The target is a MAGE domain-containing protein from Podoplea, possibly just one domain of it. The site is a set of largely hydrophobic strands, bordered by loops rich in polar and charged residues.

The target sequence is: MPGKLVLGVVAEFTREDEGEYICPMCTVFGLDDEEVQTLIKAGLKMIDRNKEDEGYEVKNSAFKLMRELGRLLGYEPIGDTQCTDAPNGRKTIVWTLTKDA

The binder is an antibody Fv, which begins as: VH: EVKLQESGPSLVKPSQTLSLTCSVTGDSITNDFWSWIRQFPGNRLEYMGFVISSGRTDYNPSLKSRISITRDTSKNQYYLDLNSVTTEDTAVYYCANNNLVYWGQGTTVTVSS VL: DIELTQSPATLSVTPGNSVSISCRASQSLQLGIIIFMLFWYQQKSHESPRLLIKYATFRASGIPSRFSGSGSGTDFTLSINSVETEDLAVYFCQQGLQAPITFGGGTKLEIK

Backbone model:
Amino acid sequence: MPGKLVLGVVAEFTREDEGEYICPMCTVFGLDDEEVQTLIKAGLKMIDRNKEDEGYEVKNSAFKLMRELGRLLGYEPIGDTQCTDAPNGRKTIVWTLTKDA
Amino acid sequence: EVKLQESGPSLVKPSQTLSLTCSVTGDSITNDFWSWIRQFPGNRLEYMGFVISSGRTDYNPSLKSRISITRDTSKNQYYLDLNSVTTEDTAVYYCANNNLVYWGQGTTVTVSS
Amino acid sequence: DIELTQSPATLSVTPGNSVSISCRASQSLQLGIIIFMLFWYQQKSHESPRLLIKYATFRASGIPSRFSGSGSGTDFTLSINSVETEDLAVYFCQQGLQAPITFGGGTKLEIK
């Protein structure tokens, strides 16, 4: 993705209560330090981790995270949402987001 | 800290049912999905299946006619039953959480006359 | 089932040298544009497996930086730079894309 900053968001959803998936947390990969601080200041519950090769766990819904990535940081989703066939009972859903560098 | 510990017999006779218990401490089993994995002599790992808090299960198709995974949320335990065992079921059996981050220490089960 | 083929089966190495372990999947493990459902585990003697690398390239929490994962699609590599004696173990890859979850056959790392 030349000339673009790229994030990956991974969420594991379970199907509990009929008709509703539960997504208690998600992981975001690719944020820099300033971006992380912006999200923390906006009230996202992010777990501080080794930033080099680890993602940040976020104790918010993936939908809230995705909205704030767009609103506060300018990221836009690209491509179709992708998911697994639930090989361990949880559907893993992945989004890719970009913005101009 | 989440800890898992397997318990059950170490020797089972062919054609009998292998029954194991996984005891979980440090978290409620209602907060995750819980798996059984086994490791044969020679290191090969096989994912057996999982159970969730509601009791719903999914099993490796290779075992589906013989396997049952159940749970007891009041005891914070979940269980493996494997029916009609043969010597090919000799393995180390592990319990683990869903994303395979927390594992028990494993229990060796030998199927022998 | 997705088959994972690891190579080599055994490696012998002098401490301080680097090694690479290969895992090849029978079909692509890609989920989305940049995520691959491939995981690496370390298993020391008489211990349970320990997660090292998630999604092909991201270290699990607490894993030393000498461990790294790379690859895409069907071809993946675990690299250990400057091997230490404590790295004596069997290493497994695992796919999480499609039921049933499957593991590679393992690679035994021996220390000379």

Every structure and binding effect here is computed, and none has been measured. Numbering runs sequentially along each chain, and residues without a heavy-chain or light-chain label belong to the target.

At the start, the light chain lays CDR-L1 and CDR-L2 across strand residues such as V6, V10, F29 and V94, while the heavy chain holds the loop from N88 to R90. Each candidate mutates the template, meaning the best design so far, and is compared with it.

We begin with heavy-chain N to D at position 98 and light-chain I to P at position 101. The CDR-H3 asparagine hydrogen-bonds to N88 and lies against R90; the CDR-L3 isoleucine only grazes P87. Predicted binding is far weaker. No reliable pose emerges, so there are no new contacts to interpret, and the template stays.

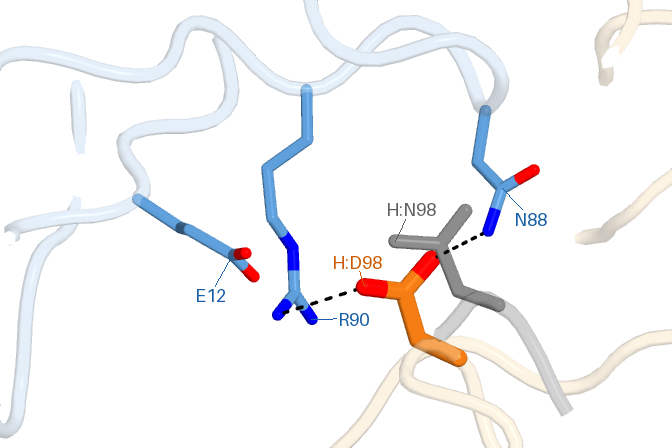
Heavy-chain N to D at position 98 near E12, N88 and R90, with the old side chain gray, the new one orange and target residues blue. Only one of the repeated predictions is pictured each time, with dashes for its possible hydrogen bonds; only those that persist from model to model count as bonds in the text.

The second candidate pairs heavy-chain N to D at position 98 with heavy-chain F to Y at position 33, where the CDR-H1 ring rests against T14, G89 and R90. This is also predicted to weaken binding sharply, again without a trustworthy pose. The shared aspartate is the natural suspect, perhaps because it brings negative charge near E12, though it is never tested alone.

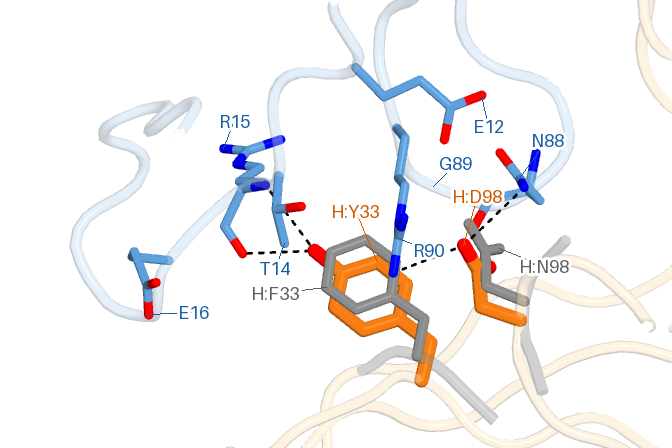
Heavy-chain F to Y at position 33 and N to D at position 98, among E12, T14, N88, G89 and R90.

In CDR-L2, we try light-chain R to W at position 59 and S to N at position 61. The arginine forms salt bridges with E52 and D53, and the serine skims R49 and E54. Predicted binding is essentially unchanged, so the template stands. Tryptophan leans on E52 and E54, and asparagine hydrogen-bonds to N50. Either the salt bridges contribute little or the new contacts compensate.

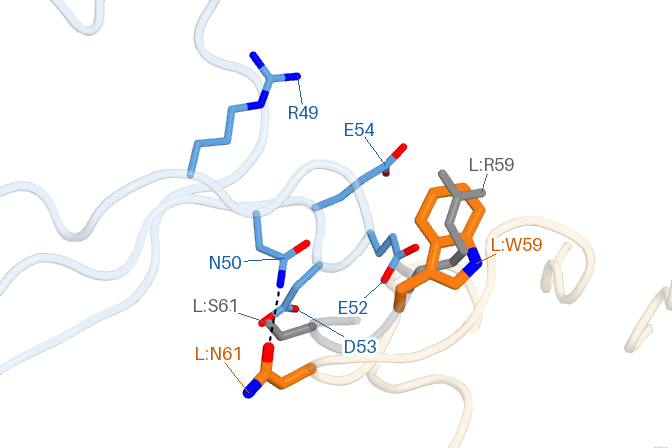
Light-chain R to W at position 59 and S to N at position 61, beside R49, N50, E52, D53 and E54.

Next come light-chain Y to I at position 55 and R to H at position 59. The tyrosine covers V10 and F29, and the arginine pairs with E52 and D53. The combination is computed to be highly unfavorable, and the complex cannot be placed with confidence. Since position 59 has tolerated tryptophan, losing the tyrosine ring seems the likelier cause.

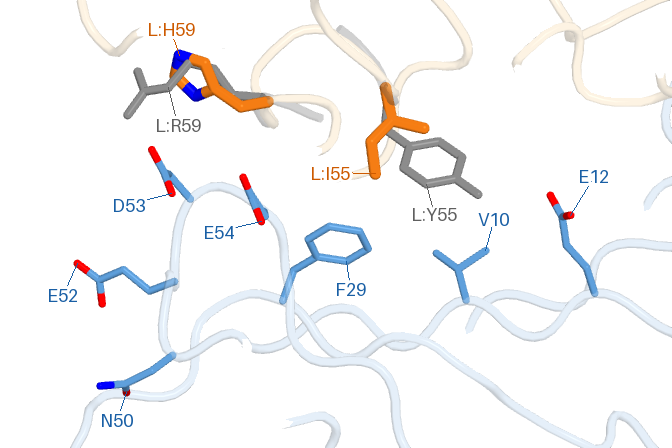
Light-chain Y to I at position 55 and R to H at position 59, with V10, F29, E52 and D53.

Now take light-chain S to A at position 61 and I to R at position 101, where the old residues brush R49 and E54, and P87, respectively. Predicted binding holds about level, and neither mutation is kept. Alanine settles against R49, while arginine finds no lasting partner. Both positions seem peripheral.

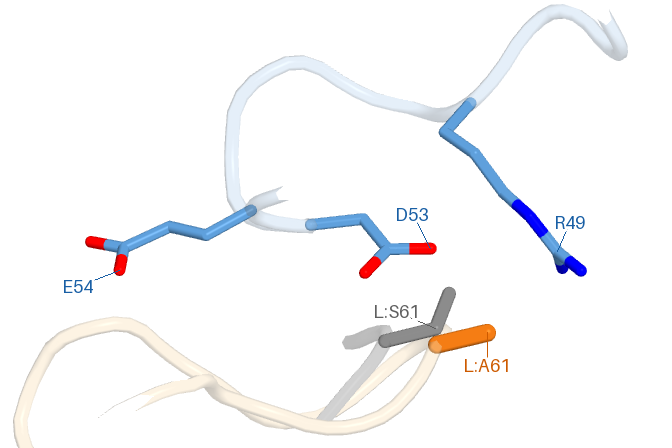
Light-chain S to A at position 61, near R49, D53 and E54.

In CDR-L1, we make light-chain L to M at position 31 and I to L at position 33. The leucine touches Q82, C83, T84, T92 and V94; the isoleucine touches I78 and T96. The pair is predicted to strengthen binding and becomes the template. Methionine keeps those contacts except T92. The new leucine reaches M1, V6 and T96 and makes a backbone hydrogen bond to T96, while light-chain I34 gains L7. The loop probably sits better along the strands, although we cannot divide the credit.

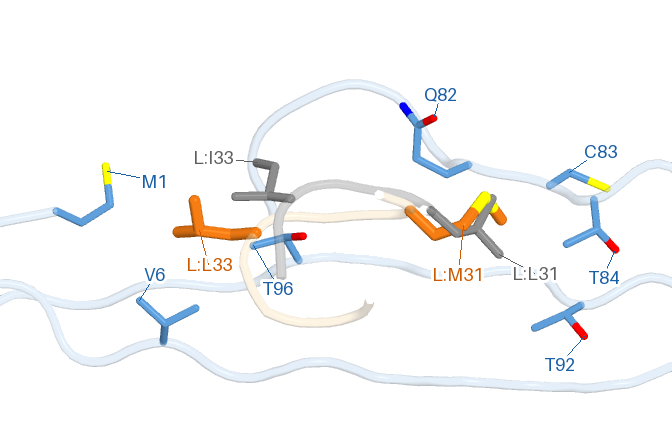
Light-chain L to M at position 31 and I to L at position 33, among M1, V6, Q82, C83, T84 and T96.

On this template we try heavy-chain N to S at position 98 and light-chain Q to A at position 98. The asparagine now contacts N88, including a backbone hydrogen bond, and the glutamine hardly reaches P87. Predicted binding is much stronger, and both mutations carry forward. Serine keeps the bond to N88, nestles against R90 and hydrogen-bonds to it. Heavy-chain F33, F50 and N99 gain R15, P87 and R90, respectively. A small neutral side chain may let the target loop come closer. Alanine remains marginal to the interface, but its contribution is not isolated.

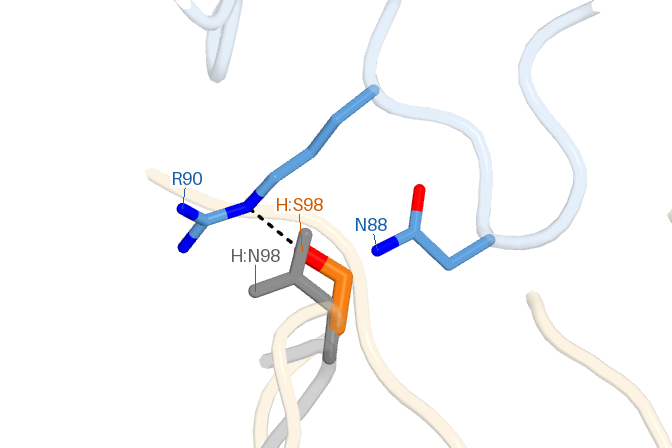
Heavy-chain N to S at position 98, beside N88 and R90.

Consider heavy-chain N to H at position 31 and N to Y at position 99. The first asparagine grazes T14 and R15, and the second lies against R90. These mutations are predicted to diminish binding and are dropped. Histidine only skims R90. Tyrosine contacts E12 and hydrogen-bonds to R90, but heavy-chain S98 loses its close fit with R90, and heavy-chain F33 loses R15. The added bulk may displace its neighbors.

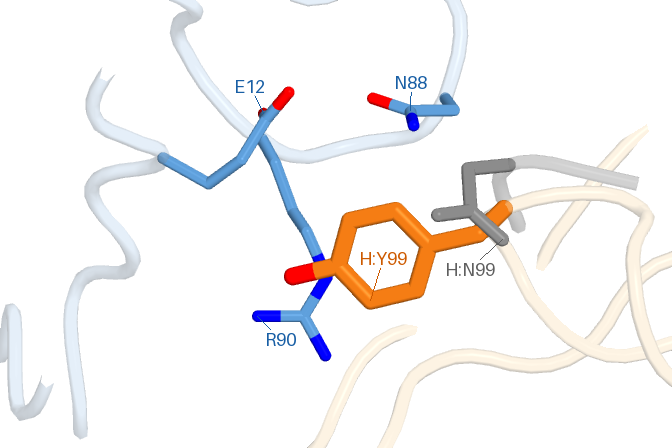
Heavy-chain N to Y at position 99, with E12, N88 and R90.

Then we have light-chain I to E at position 35 and T to N at position 57. The isoleucine sits among V10, F29 and V94; the threonine just reaches E54. Predicted binding is much weaker, and the template stays. Glutamate keeps the same neighbors, and asparagine brushes F29. A carboxylate probably suits this hydrophobic patch poorly, since it must shed water without gaining a charged partner.

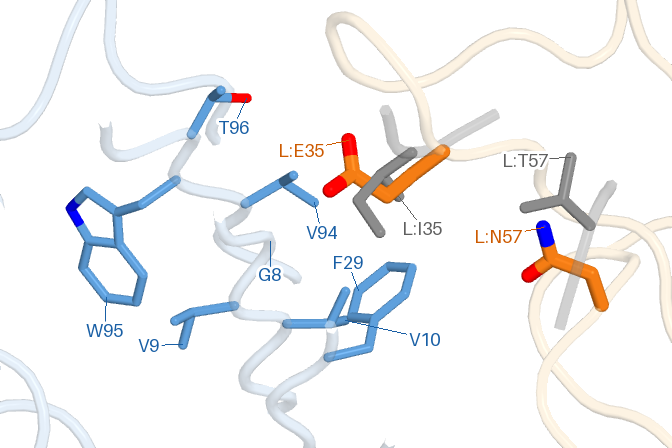
Light-chain I to E at position 35 and T to N at position 57, near V10, F29 and V94.

The next candidate has light-chain I to L at both positions 34 and 35. The former lies over V6, L7 and G8, the latter over V10, F29 and V94. It is computed to be strongly unfavorable and is set aside. Position 34 loses G8, position 35 keeps its partners, and light-chain M31 lets go of Q82 and C83. Hydrophobicity alone seems insufficient: isoleucine's branching near the backbone may shape the loop at either position.

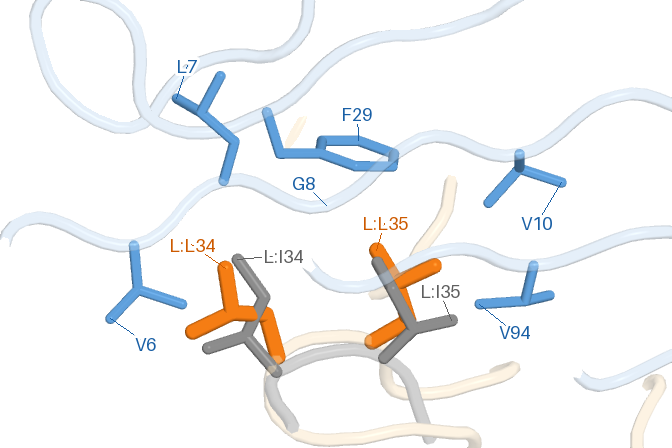
Light-chain I to L at positions 34 and 35, against V6, L7, G8, V10, F29 and V94.

We turn to light-chain M to L at position 31 and A to T at position 98. Methionine spans Q82, C83, T84 and V94, while alanine is at the edge of P87. Together they are predicted to weaken binding greatly, so neither is kept. Leucine regains T92 but misses Q82 and C83, and threonine stays peripheral. Methionine's longer, flexible chain may fit better, though threonine could share the blame.

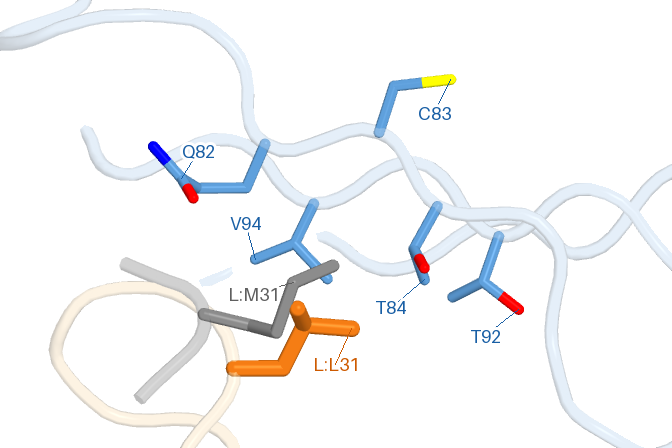
Light-chain M to L at position 31, among Q82, C83, T84, T92 and V94.

Now come heavy-chain D to I at position 32 and I to R at position 52. The aspartate has a salt bridge with R90 and a backbone hydrogen bond with T14; the CDR-H2 isoleucine lightly touches E16 and G89. Predicted binding is far weaker, leaving the template in place. Arginine forms a salt bridge with E16, but position 32 loses steady contact, and heavy-chain S98 and N99 loosen from R90. The new charge pair apparently cannot replace the old one.

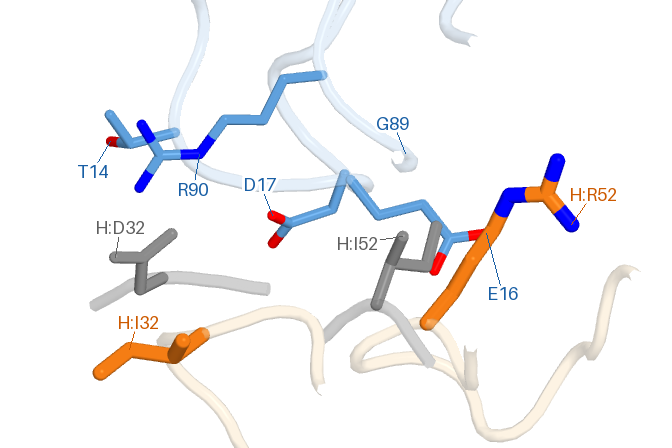
Heavy-chain D to I at position 32 and I to R at position 52, with T14, E16, G89 and R90.

Next are heavy-chain F to H at position 33 and I to D at position 52. Phenylalanine covers T14, R15, G89 and R90, while isoleucine grazes E16 and G89. The result is computed to be unfavorable and is not adopted. Histidine hydrogen-bonds to the G89 backbone, and aspartate pairs with R15. However, the smaller ring no longer covers R15 or R90, and that lost packing may outweigh the polar gains.

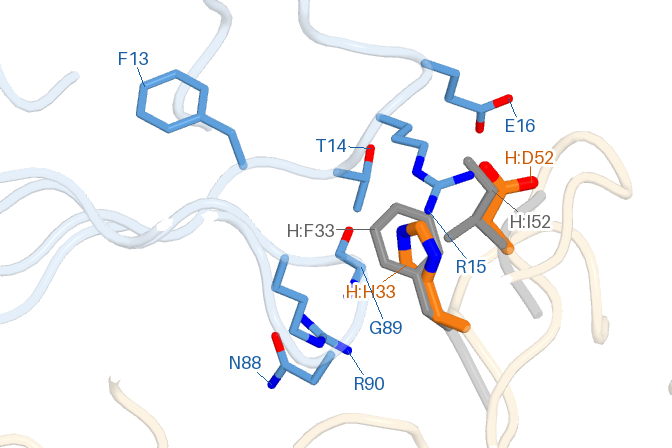
Heavy-chain F to H at position 33 and I to D at position 52, near T14, R15, E16, G89 and R90.

Back in CDR-L2, we try light-chain Y to W at position 55 and S to N at position 61. Tyrosine rests on V10 and F29, and serine now hydrogen-bonds to the R49 backbone. This is predicted to diminish binding substantially, and the template holds. Tryptophan adds T27 and asparagine bonds to R49, but light-chain K54 loses F29. Because this asparagine was tolerated on an earlier template, the larger ring is the likelier problem.

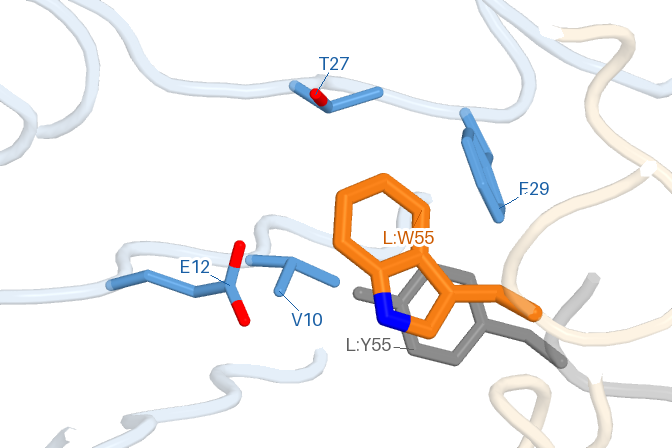
Light-chain Y to W at position 55, beside V10, E12, T27 and F29.

Another candidate combines heavy-chain N to D at position 99 with light-chain A to L at position 60. Asparagine lies against R90, and alanine makes a backbone hydrogen bond to N50. Predicted binding is weaker, so both are discarded. Aspartate gains a salt bridge with R90 but sits close to the like-charged E12, and leucine has no stable contact. Repulsion, the lost hydrogen bond or both could be responsible.

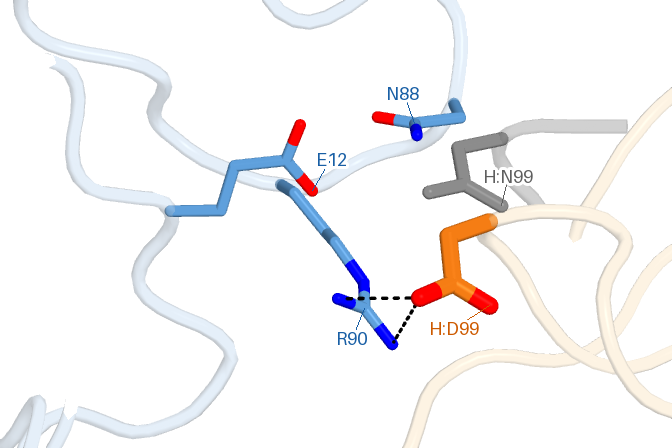
Heavy-chain N to D at position 99, with E12, N88 and R90.

Here we make heavy-chain I to T at position 52 and light-chain F to L at position 58. Isoleucine skims E16 and G89; phenylalanine meets F29. The pair is predicted to weaken binding and is left behind. Threonine hydrogen-bonds to E16, and leucine touches F29, R49, D53 and G55. Losing the ring-to-ring contact may matter, as may the loosening of heavy-chain S98 from R90.

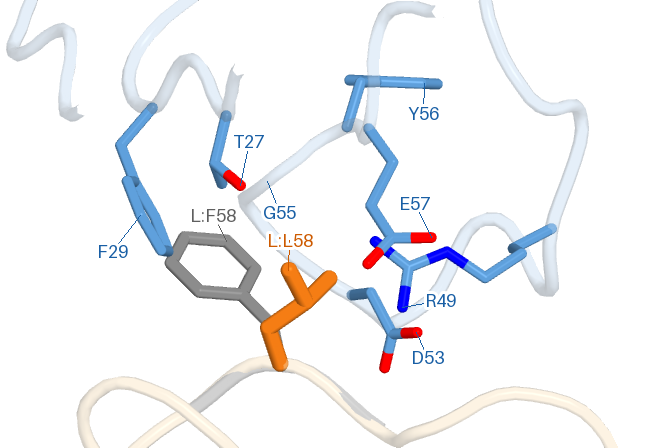
Light-chain F to L at position 58 near F29, R49, D53 and G55, with the old binder laid onto the new pose.

Now consider heavy-chain D to Y at position 32 and light-chain A to G at position 98. Aspartate engages T14 and R90, and alanine brushes P87. The change is computed to be very unfavorable, and the template remains. Glycine stays marginal, tyrosine finds no steady partner, and heavy-chain S98 and N99 again loosen from R90. This echoes the isoleucine substitution, suggesting that the aspartate holds R90 in place for its neighbors.

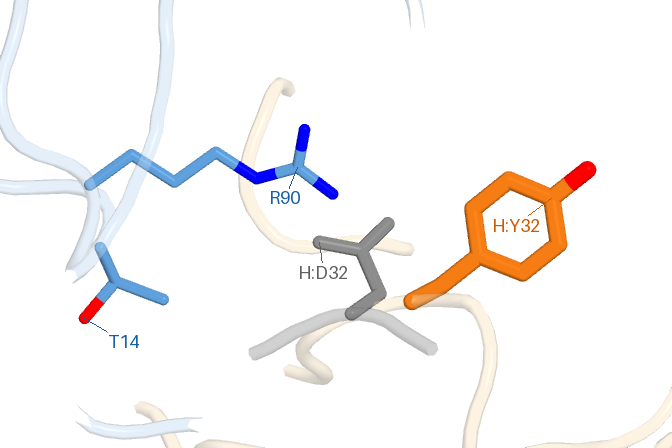
Heavy-chain D to Y at position 32, near T14 and R90.

Then take light-chain M to F at position 31 and G to Y at position 96. Methionine contacts Q82, C83, T84 and V94; the CDR-L3 glycine hardly touches T84 and P87. Predicted binding is much weaker, and neither is retained. Phenylalanine adds T92 and tyrosine reaches P87 and N88, yet light-chain L33 loses V6 and light-chain I34 loses L7. One or both rings may push CDR-L1 out of position.

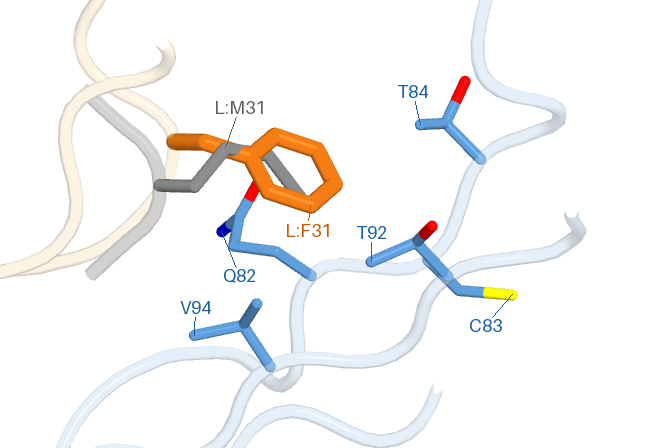
Light-chain M to F at position 31, among Q82, C83, T84, T92 and V94.

The best design overall is the seventh candidate, with light-chain M31, L33 and A98 and heavy-chain S98. Its modelled interface is confident, and its predicted binding is far stronger than at the start.

Its sequence is: VH: EVKLQESGPSLVKPSQTLSLTCSVTGDSITNDFWSWIRQFPGNRLEYMGFVISSGRTDYNPSLKSRISITRDTSKNQYYLDLNSVTTEDTAVYYCANSNLVYWGQGTTVTVSS VL: DIELTQSPATLSVTPGNSVSISCRASQSLQMGLIIFMLFWYQQKSHESPRLLIKYATFRASGIPSRFSGSGSGTDFTLSINSVETEDLAVYFCQQGLAAPITFGGGTKLEIK

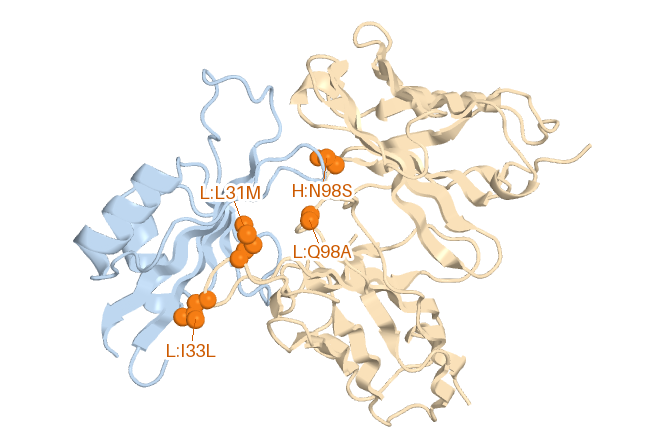
The final complex, with the target pale blue, the binder pale orange and side chains that differ from the start as orange spheres.

So what does this target want? Mutations came in pairs, so preferences at single positions are inferences. Over the strands, the predictions favor closely fitted hydrophobic side chains: light-chain M31 reaching Q82 and C83, light-chain L33 beside V6 and T96, and light-chain I34 and I35 across V6, G8, V10 and V94. Around F29, they favor the aromatic light-chain Y55 and F58.

At the loop from N88 to R90, they favor an acid at heavy-chain position 32, phenylalanine at heavy-chain position 33, and small neutral polar residues at heavy-chain positions 98 and 99, namely serine and asparagine. Light-chain positions 59, 61 and 101 appear more forgiving.

The predictions argue against acids near E12 or in the hydrophobic patch, against bulkier rings where the fit is already close, and against gaining a peripheral polar contact at the expense of the hold on R90.